# Nanobody variants against Onchocerca volvulus glutathione S-transferase 1

The target was the C-terminal domain of glutathione S-transferase 1 from Onchocerca volvulus, the worm that causes river blindness. The site was a largely helical surface, together with the loop at the end of the chain.

Target sequence: NDWEEAKIMAVVLNIDELFQKLIPWTHEKNTTKKAELFRNLSESDVMPFLGRYEKFLKESTTGHIVGNKVSVADLTVFNMLMTLDDEVKLEEYPQLASFVNKIGQMPGIKEWIKKRPKTYF

Starting nanobody (VHH): QVQLQESGGGLVQPGSSLRLSCAASGFDFDPLFEAWVRQAPGKGPEWVSSINTFTGMPWYATSVKGRFSISRDNPSKTLYLQMNSLRPEDSAVYYCARSLFWLLLRGGGYRGQGTQVTVSS

A model of the two together, with the target as the first chain:
Amino acid sequence: NDWEEAKIMAVVLNIDELFQKLIPWTHEKNTTKKAELFRNLSESDVMPFLGRYEKFLKESTTGHIVGNKVSVADLTVFNMLMTLDDEVKLEEYPQLASFVNKIGQMPGIKEWIKKRPKTYF
Amino acid sequence: QVQLQESGGGLVQPGSSLRLSCAASGFDFDPLFEAWVRQAPGKGPEWVSSINTFTGMPWYATSVKGRFSISRDNPSKTLYLQMNSLRPEDSAVYYCARSLFWLLLRGGGYRGQGTQVTVSS
């Protein structure tokens, strides 16, 4: 419905903003500068993102970000978590860890993860 | 069978414009991100631009911002890169890339065979 569609868009746009901030970090090849770029975003942006969605999923009755079916909001949160995988360990975020596993085991996504080319850009 | 096909490259003089196209077929999923990546002789791949396929939000490498414009025709699922004010350093093979995960994730996705862009006096 329109309410759910608005919530989905809000989630996606919020995460697009985090993604914008991460671009310099993702493309930095110098390991010292790369670590510094991530450190600068960790407390201000990454940890708040993790806390927000950990709390949200803890309170959720459906296990989805919006509504009771998988949506682009779920895929967007999942994608951000996969982007952060090398720097963030989800041991302290059990709801996010469970969510990543749930989304990652979906047939289309599971097969994509298994079959995707291993190209680095 | 997943296929990506780039087109629109060529040999042009500095200051010229080119428009690259990317056709995609055979994907079982809606990608969250599509991107252009380039590779010059003797260099590693360089990310150029990405677009969020749901919101239409574009991102650009610093080296091309203000000169290049990424867009997507959602009905045909065709990705475009408008390249204006071309410089000799833009010479490269240009690849489109599609991934469920943003290309910033390691092992990120499919790409085509590429289209050559050469900018020379």
């Amino acid at each position: 419905n329109d309410w759910e569609e608005a919530k989905i868009m809000a989630v996606v746009l919020n995460i697009d903003e985090l993604f914008q901030k991460l671009i310099p970090w993702t493309h930095e090849k110098n390991t010292t500068k790369k670590a510094e770029l991530f450190r600068n975003l960790s407390e201000s942006d990454v940890m708040p993102f993790l806390g927000r969605y950990e709390k949200f999923l803890k309170e959720s009755t459906t296990g989805h970000i919006v509504g009771n079916k998988v949506s682009v909001a779920d895929l967007t949160v999942f994608n951000m978590l996969m982007t952060l995988d090398d720097e963030v360990k989800l041991e302290e975020y059990p709801q996010l860890a469970s969510f990543v596993n749930k989304i990652g085991q979906m047939p289309g996504i599971k097969e994509w993860i298994k079959k995707r080319p291993k190209t680095y850009f | 069978q997943v296929q990506l096909q780039e087109s629109g490259g060529g040999l042009v003089q500095p200051g010229s414009s080119l428009r690259l196209s990317c056709a995609a077929s055979g994907f079982d999923f809606d990608p969250l991100f599509e991107a252009w990546v380039r590779q010059a002789p003797g260099k590693g791949p360089e990310w150029v631009s990405s677009i969020n396929t749901f919101t239409g939000m574009p991102w650009y490498a610093t080296s091309v911002k203000g000169r290049f414009s990424i867009s997507r025709d959602n009905p045909s699922k065709t990705l475009y890169l408008q390249m204006n004010s071309l410089r000799p350093e833009d010479s490269a093979v240009y690849y489109c890339a599609r991934s469920l995960f943003w290309l910033l994730l390691r092992g990120g996705g499919y790409r085509g065979q590429g289209t050559q862009v050469t900018v020379s006096s």

All structures, and every gain or loss of binding, were computed rather than measured. Numbering runs sequentially along each chain and follows no antibody scheme.

In the starting model, the nanobody's CDR2 lay along the target's helical stretch from I8 to I23. CDR1 and CDR3 met around target W112, and the framework covered the target's terminal F121. Each round began from the best design so far and was judged against it.

## CDR1 and CDR3 around target L75, W112 and R116

Round 1 changed L to W at position 32 and F to Y at position 101. This variant was predicted to be a much weaker binder than the start. In CDR1, L32 had rested against target L75, while F101 in CDR3 sat among target F78, M82, W112 and R116. The variant could not be placed reliably on the target. The bulky indole may have been crowded, or the new hydroxyl poorly suited to mostly nonpolar neighbours, but the two effects could not be separated.

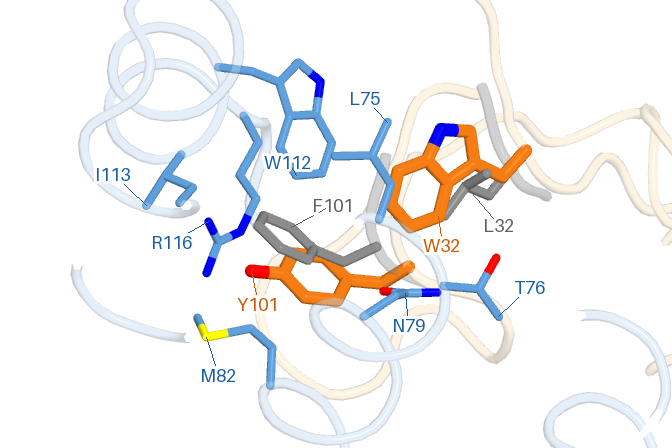
L to W at position 32 and F to Y at position 101, with old side chains gray, new ones orange and target residues, including L75, M82, W112 and R116, blue. Only one of the repeated predictions is pictured each time, with dashes for its possible hydrogen bonds; the text follows the consensus of the predictions, so the two can differ.

Round 2 changed L to R at position 100, in CDR3. Our calculations indicated that this disfavored complex formation. The leucine had leaned on target W112, and no trustworthy pose emerged for the arginine. A long, charged side chain was probably a poor substitute in that hydrophobic contact.

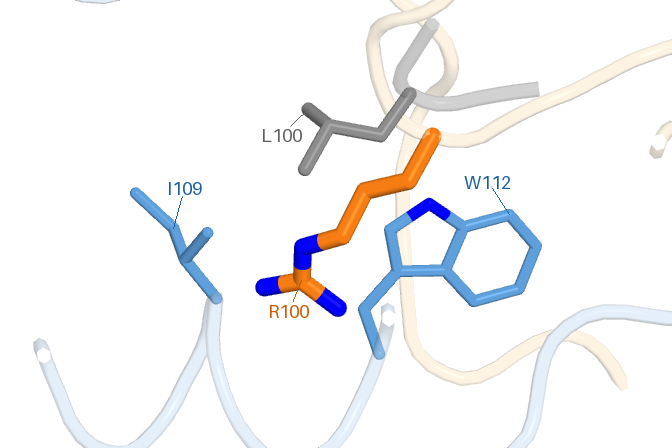
L to R at position 100, with target I109 and W112.

Round 3 combined L to Y at position 32 with G to K at position 107. Carrying both, the nanobody was expected to attach much less firmly. L32 had contacted target L75, and the backbone of G107 in CDR3 had hydrogen-bonded to target R116. Glycine allows close approaches and backbone angles that lysine resists, so either that loss or the aromatic ring at 32 could have been responsible. The variant's pose was too uncertain to tell.

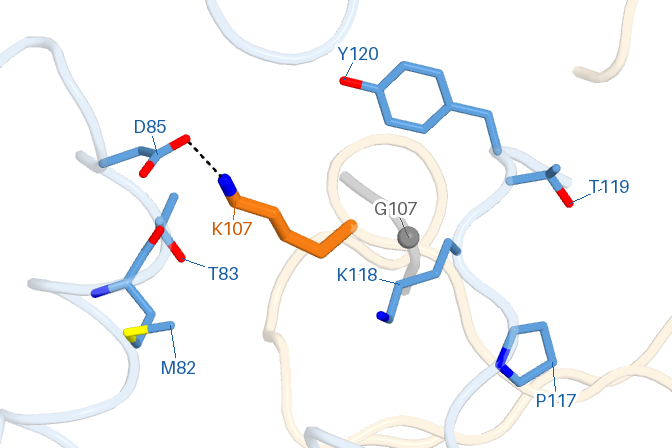
G to K at position 107, with target M82, T83, D85 and P117 to Y120.

Round 4 changed F to R at position 101. Modelled in complex with the target, the variant seemed a weaker binder. The arginine stayed against target M82, hydrogen-bonded to its backbone and formed a salt bridge with target D85. However, it gave up the ring's contacts with target F78 and W112 and brought a positive charge close to target R116. Those costs apparently outweighed both the new polar bonds and some added packing elsewhere.

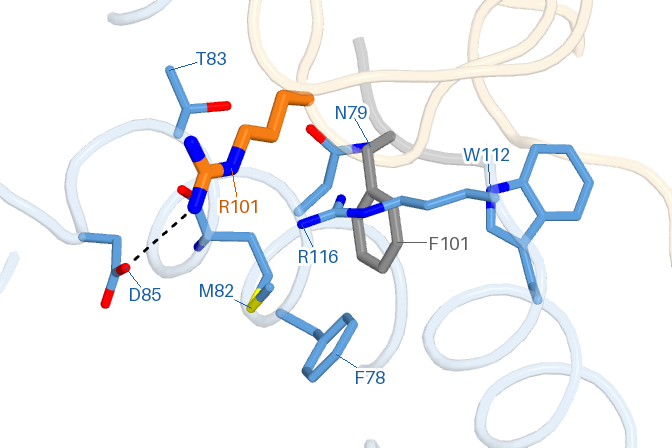
F to R at position 101, with target F78, M82, D85, W112 and R116.

Round 5 paired L to P at position 32 with S to N at position 99. The variant was a much weaker binder in the prediction, and the start remained the best design so far. S99 in CDR3 had only grazed target W112, and the new contacts could not be established. Proline may have distorted CDR1 where it met target L75. Every variant lacking L32 fared badly, which suggested that the leucine mattered, although each carried a second mutation.

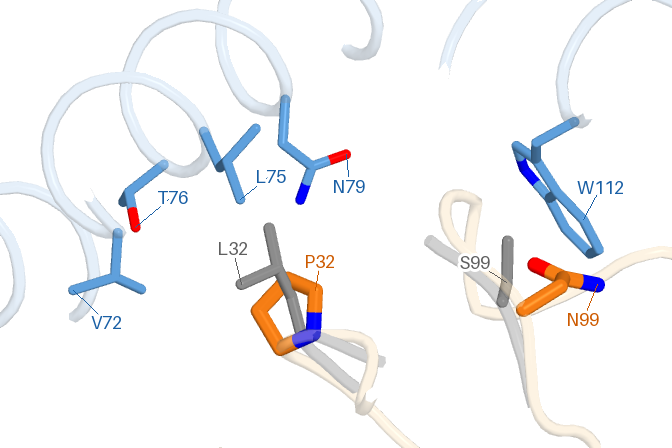
L to P at position 32 and S to N at position 99, superimposed on the earlier design's pose, with target V72, L75, N79 and W112.

Round 6 changed D to L at position 30, in CDR1. The calculations indicated that this strongly favored complex formation, and the variant became the best design so far. The aspartate had no persistent partner, and the leucine only brushed target L75, too little to explain so large a gain. Nearby, binder D28 gained a hydrogen bond to target W112 as binder F29 lost its contact there, and framework Y95 met target F121. Removing a charge beside a hydrophobic surface may have let the loop settle differently.

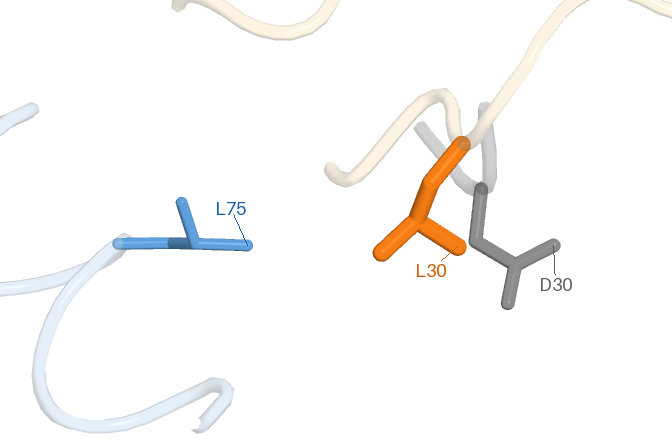
D to L at position 30, with target L75.

## CDR1, and CDR2 at target D16

Round 7 changed P to F at position 31 and M to T at position 57. With these mutations, the nanobody was expected to attach more firmly, and both were carried forward. Neither residue at 31 held a lasting target contact in this comparison. In CDR2, M57 had simply lain against target D16, whereas threonine kept that contact and added a hydrogen bond. A hydroxyl suits a carboxylate, but replacing proline could also have relaxed CDR1, so the credit belonged to the pair.

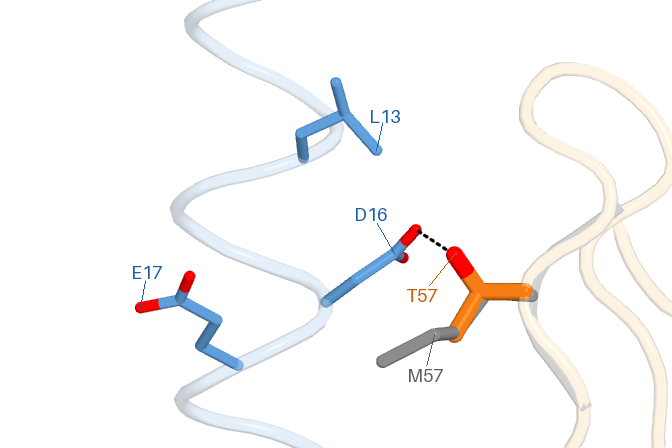
M to T at position 57, with target L13, D16 and E17.

## CDR3 between target N79 and W112

Round 8 changed L to V at position 100. In the modelled complex, this variant appeared a much weaker binder. By now L100 both touched target W112 and made a backbone hydrogen bond to target N79, and valine kept only the former. Binder W102 also lost its packing against target L22, I23 and T83, although its neighbours found new contacts. The shorter side chain seemed to have shifted CDR3 more widely.

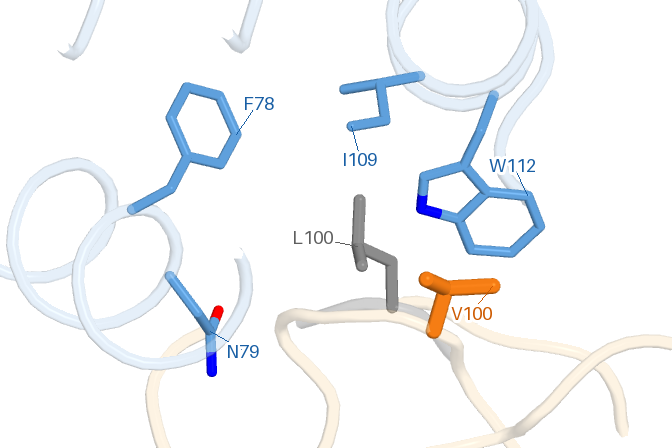
L to V at position 100, with target F78, N79, I109 and W112.

Round 9 changed L to I at position 100. Predicted binding was about the same as for the best design so far, so leucine stayed. Isoleucine preserved the backbone bond to target N79 and the contact with target W112, and also reached target I109. Since it branches at the beta carbon as valine does, valine's problem was more likely size than branching.

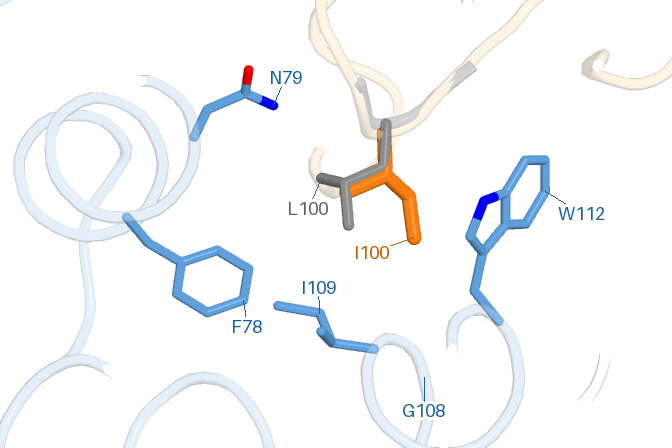
L to I at position 100, with target F78, N79, I109 and W112.

## CDR3 along target F19 to H27 and the terminal loop

Round 10 changed L to S at position 103. By our calculations this favored complex formation, and it was kept. Leucine had only skimmed target I23, T26 and H27, and serine just reached T26. Hydrogen bonds from the backbone of binder R106 and G108 to target R116 and T119 were lost, so the contacts did not explain the gain. Perhaps a small polar residue suited a spot where leucine buried little surface.

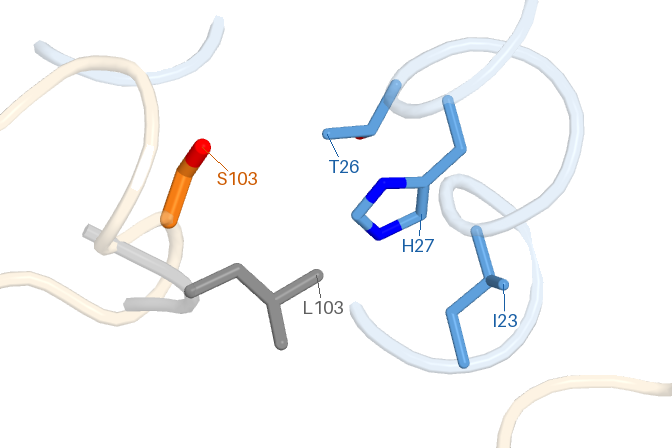
L to S at position 103, with target I23, T26 and H27.

Round 11 changed L to I at position 105. Carrying it, the nanobody was expected to attach about as firmly, and the mutation was not retained. The side chain moved from target F121 to target Y120, while binder F31 lost a contact it had by then made with target W112. Trading one aromatic partner for another was plausibly an even exchange.

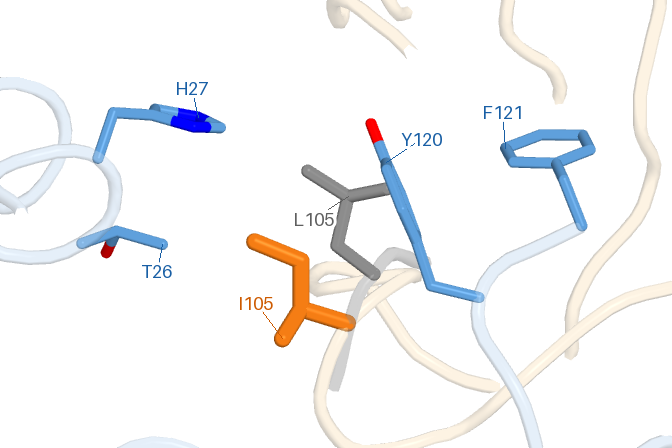
L to I at position 105, with target T26, H27, Y120 and F121.

Round 12 changed W to L at position 102. Modelled on the target, the variant looked a far weaker binder. The tryptophan had spanned target F19, L22, I23, T26 and T83, with its backbone hydrogen-bonded to target N79. Leucine touched only F19 and N79 and lacked that bond, and some CDR1 and CDR2 contacts slipped too. It was probably too small to cover the broad surface beneath the indole.

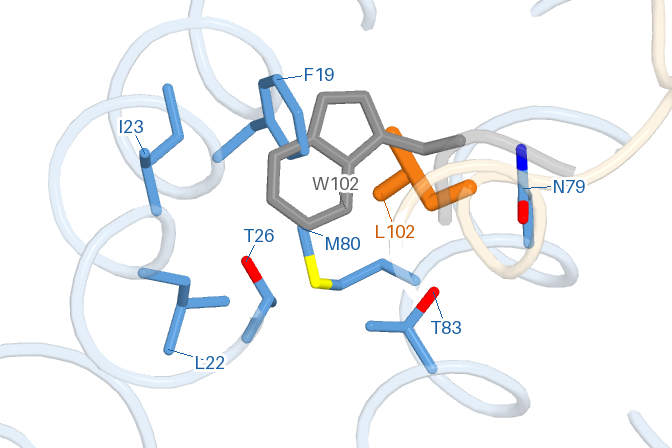
W to L at position 102, with target F19, L22, I23, T26, N79 and T83.

## CDR2 at target I8, M9 and V12

Round 13 changed F to I at position 54. This variant was computed to be a much weaker binder than the best design so far. The phenyl ring had covered a hydrophobic patch of target I8, M9, V12 and V72, of which isoleucine reached only the valines. Binder T55 also lost target M9 and V12, and binder L30 lost target W112. The patch seemed to need the ring's reach as well as its hydrophobicity.

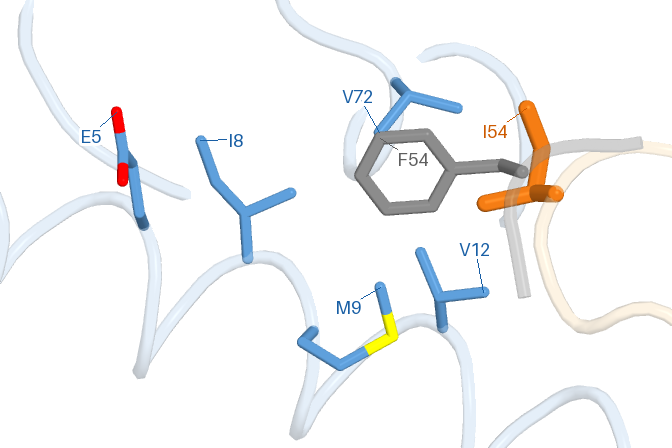
F to I at position 54, with target I8, M9, V12 and V72.

## Around target F121 and F19

Round 14 changed L to I at position 104, in CDR3. The calculations indicated that this was roughly neutral toward complex formation, and leucine stayed. L104 had lain against target F121, whereas isoleucine found no stable partner, and binder A97 lost F121 as well. Those contacts apparently contributed little, perhaps because the framework also held that ring.

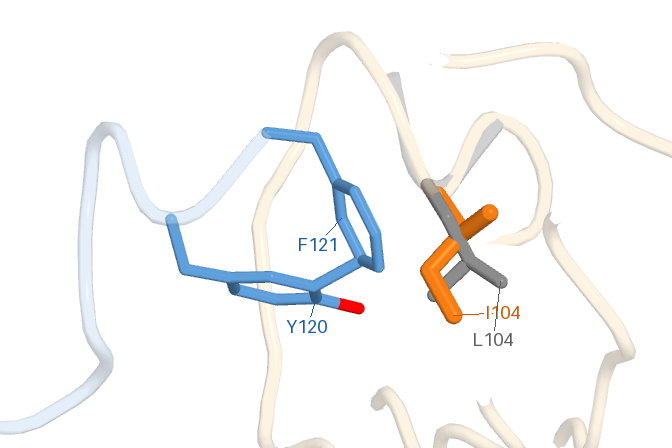
L to I at position 104, with target Y120 and F121.

Round 15 combined F to Y at position 33 with W to F at position 102. With both, the nanobody was predicted to attach less firmly, and neither was kept. In CDR1, tyrosine retained the contacts of F33 with target F19 and N79. Binder F102 kept target F19, I23 and the backbone bond to N79, but no longer reached L22, T26 or T83. The smaller footprint echoed round 12, although a cost from the tyrosine hydroxyl could not be excluded.

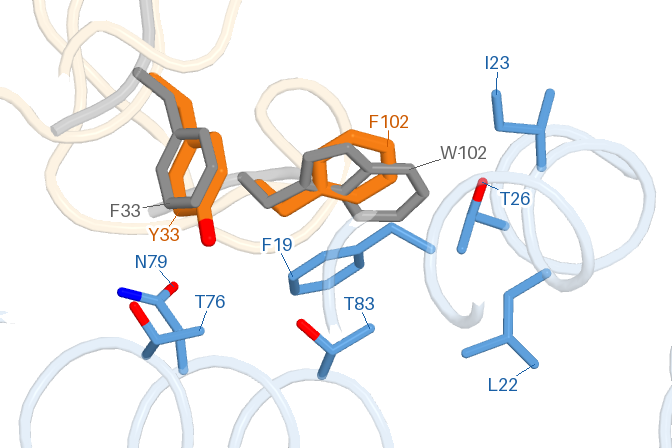
F to Y at position 33 and W to F at position 102, with target F19, L22, I23, T26, N79 and T83.

## The interface as a whole

The best design overall came from round 10 and was predicted to bind far more strongly than the start. It carried D to L at position 30, P to F at position 31, M to T at position 57 and L to S at position 103. In its confidently modelled interface, binder L30 lay against target I109 and W112, and binder F31 also met W112.

Final sequence: QVQLQESGGGLVQPGSSLRLSCAASGFDFLFLFEAWVRQAPGKGPEWVSSINTFTGTPWYATSVKGRFSISRDNPSKTLYLQMNSLRPEDSAVYYCARSLFWSLLRGGGYRGQGTQVTVSS

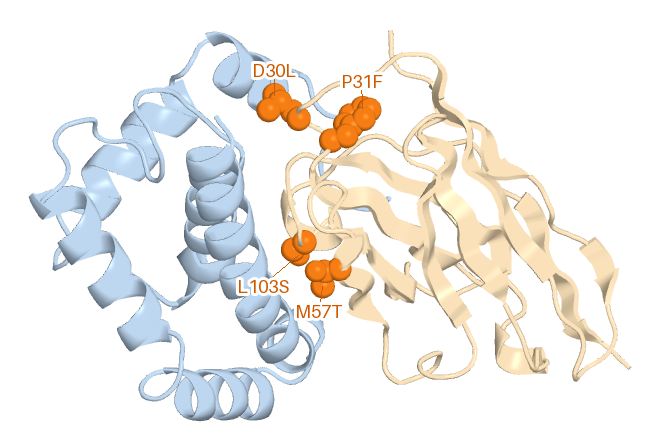
The whole final complex, with the target pale blue, the nanobody pale orange and the side chains that differ from the start as orange spheres.

The predictions favored large aromatics on the target's hydrophobic helical surfaces: phenylalanine at binder position 54 over target I8, M9, V12 and V72, tryptophan at 102 between target F19 and T83, and phenylalanine at 101 beside target M82 and W112. Around target W112 and L75, they favored leucine or isoleucine at 100, leucine over aspartate at 30 and, less certainly, leucine at 32. Polar residues had their places too, with binder N52, T55 and T57 hydrogen-bonding to target D16 in the best design and serine preferred at the lightly engaged position 103. Near the target's terminal loop, binder positions 104 and 105 accepted either leucine or isoleucine. The changes to avoid, on these predictions, were arginine at binder position 100 or 101 and smaller side chains at 54, 100 or 102, even hydrophobic ones.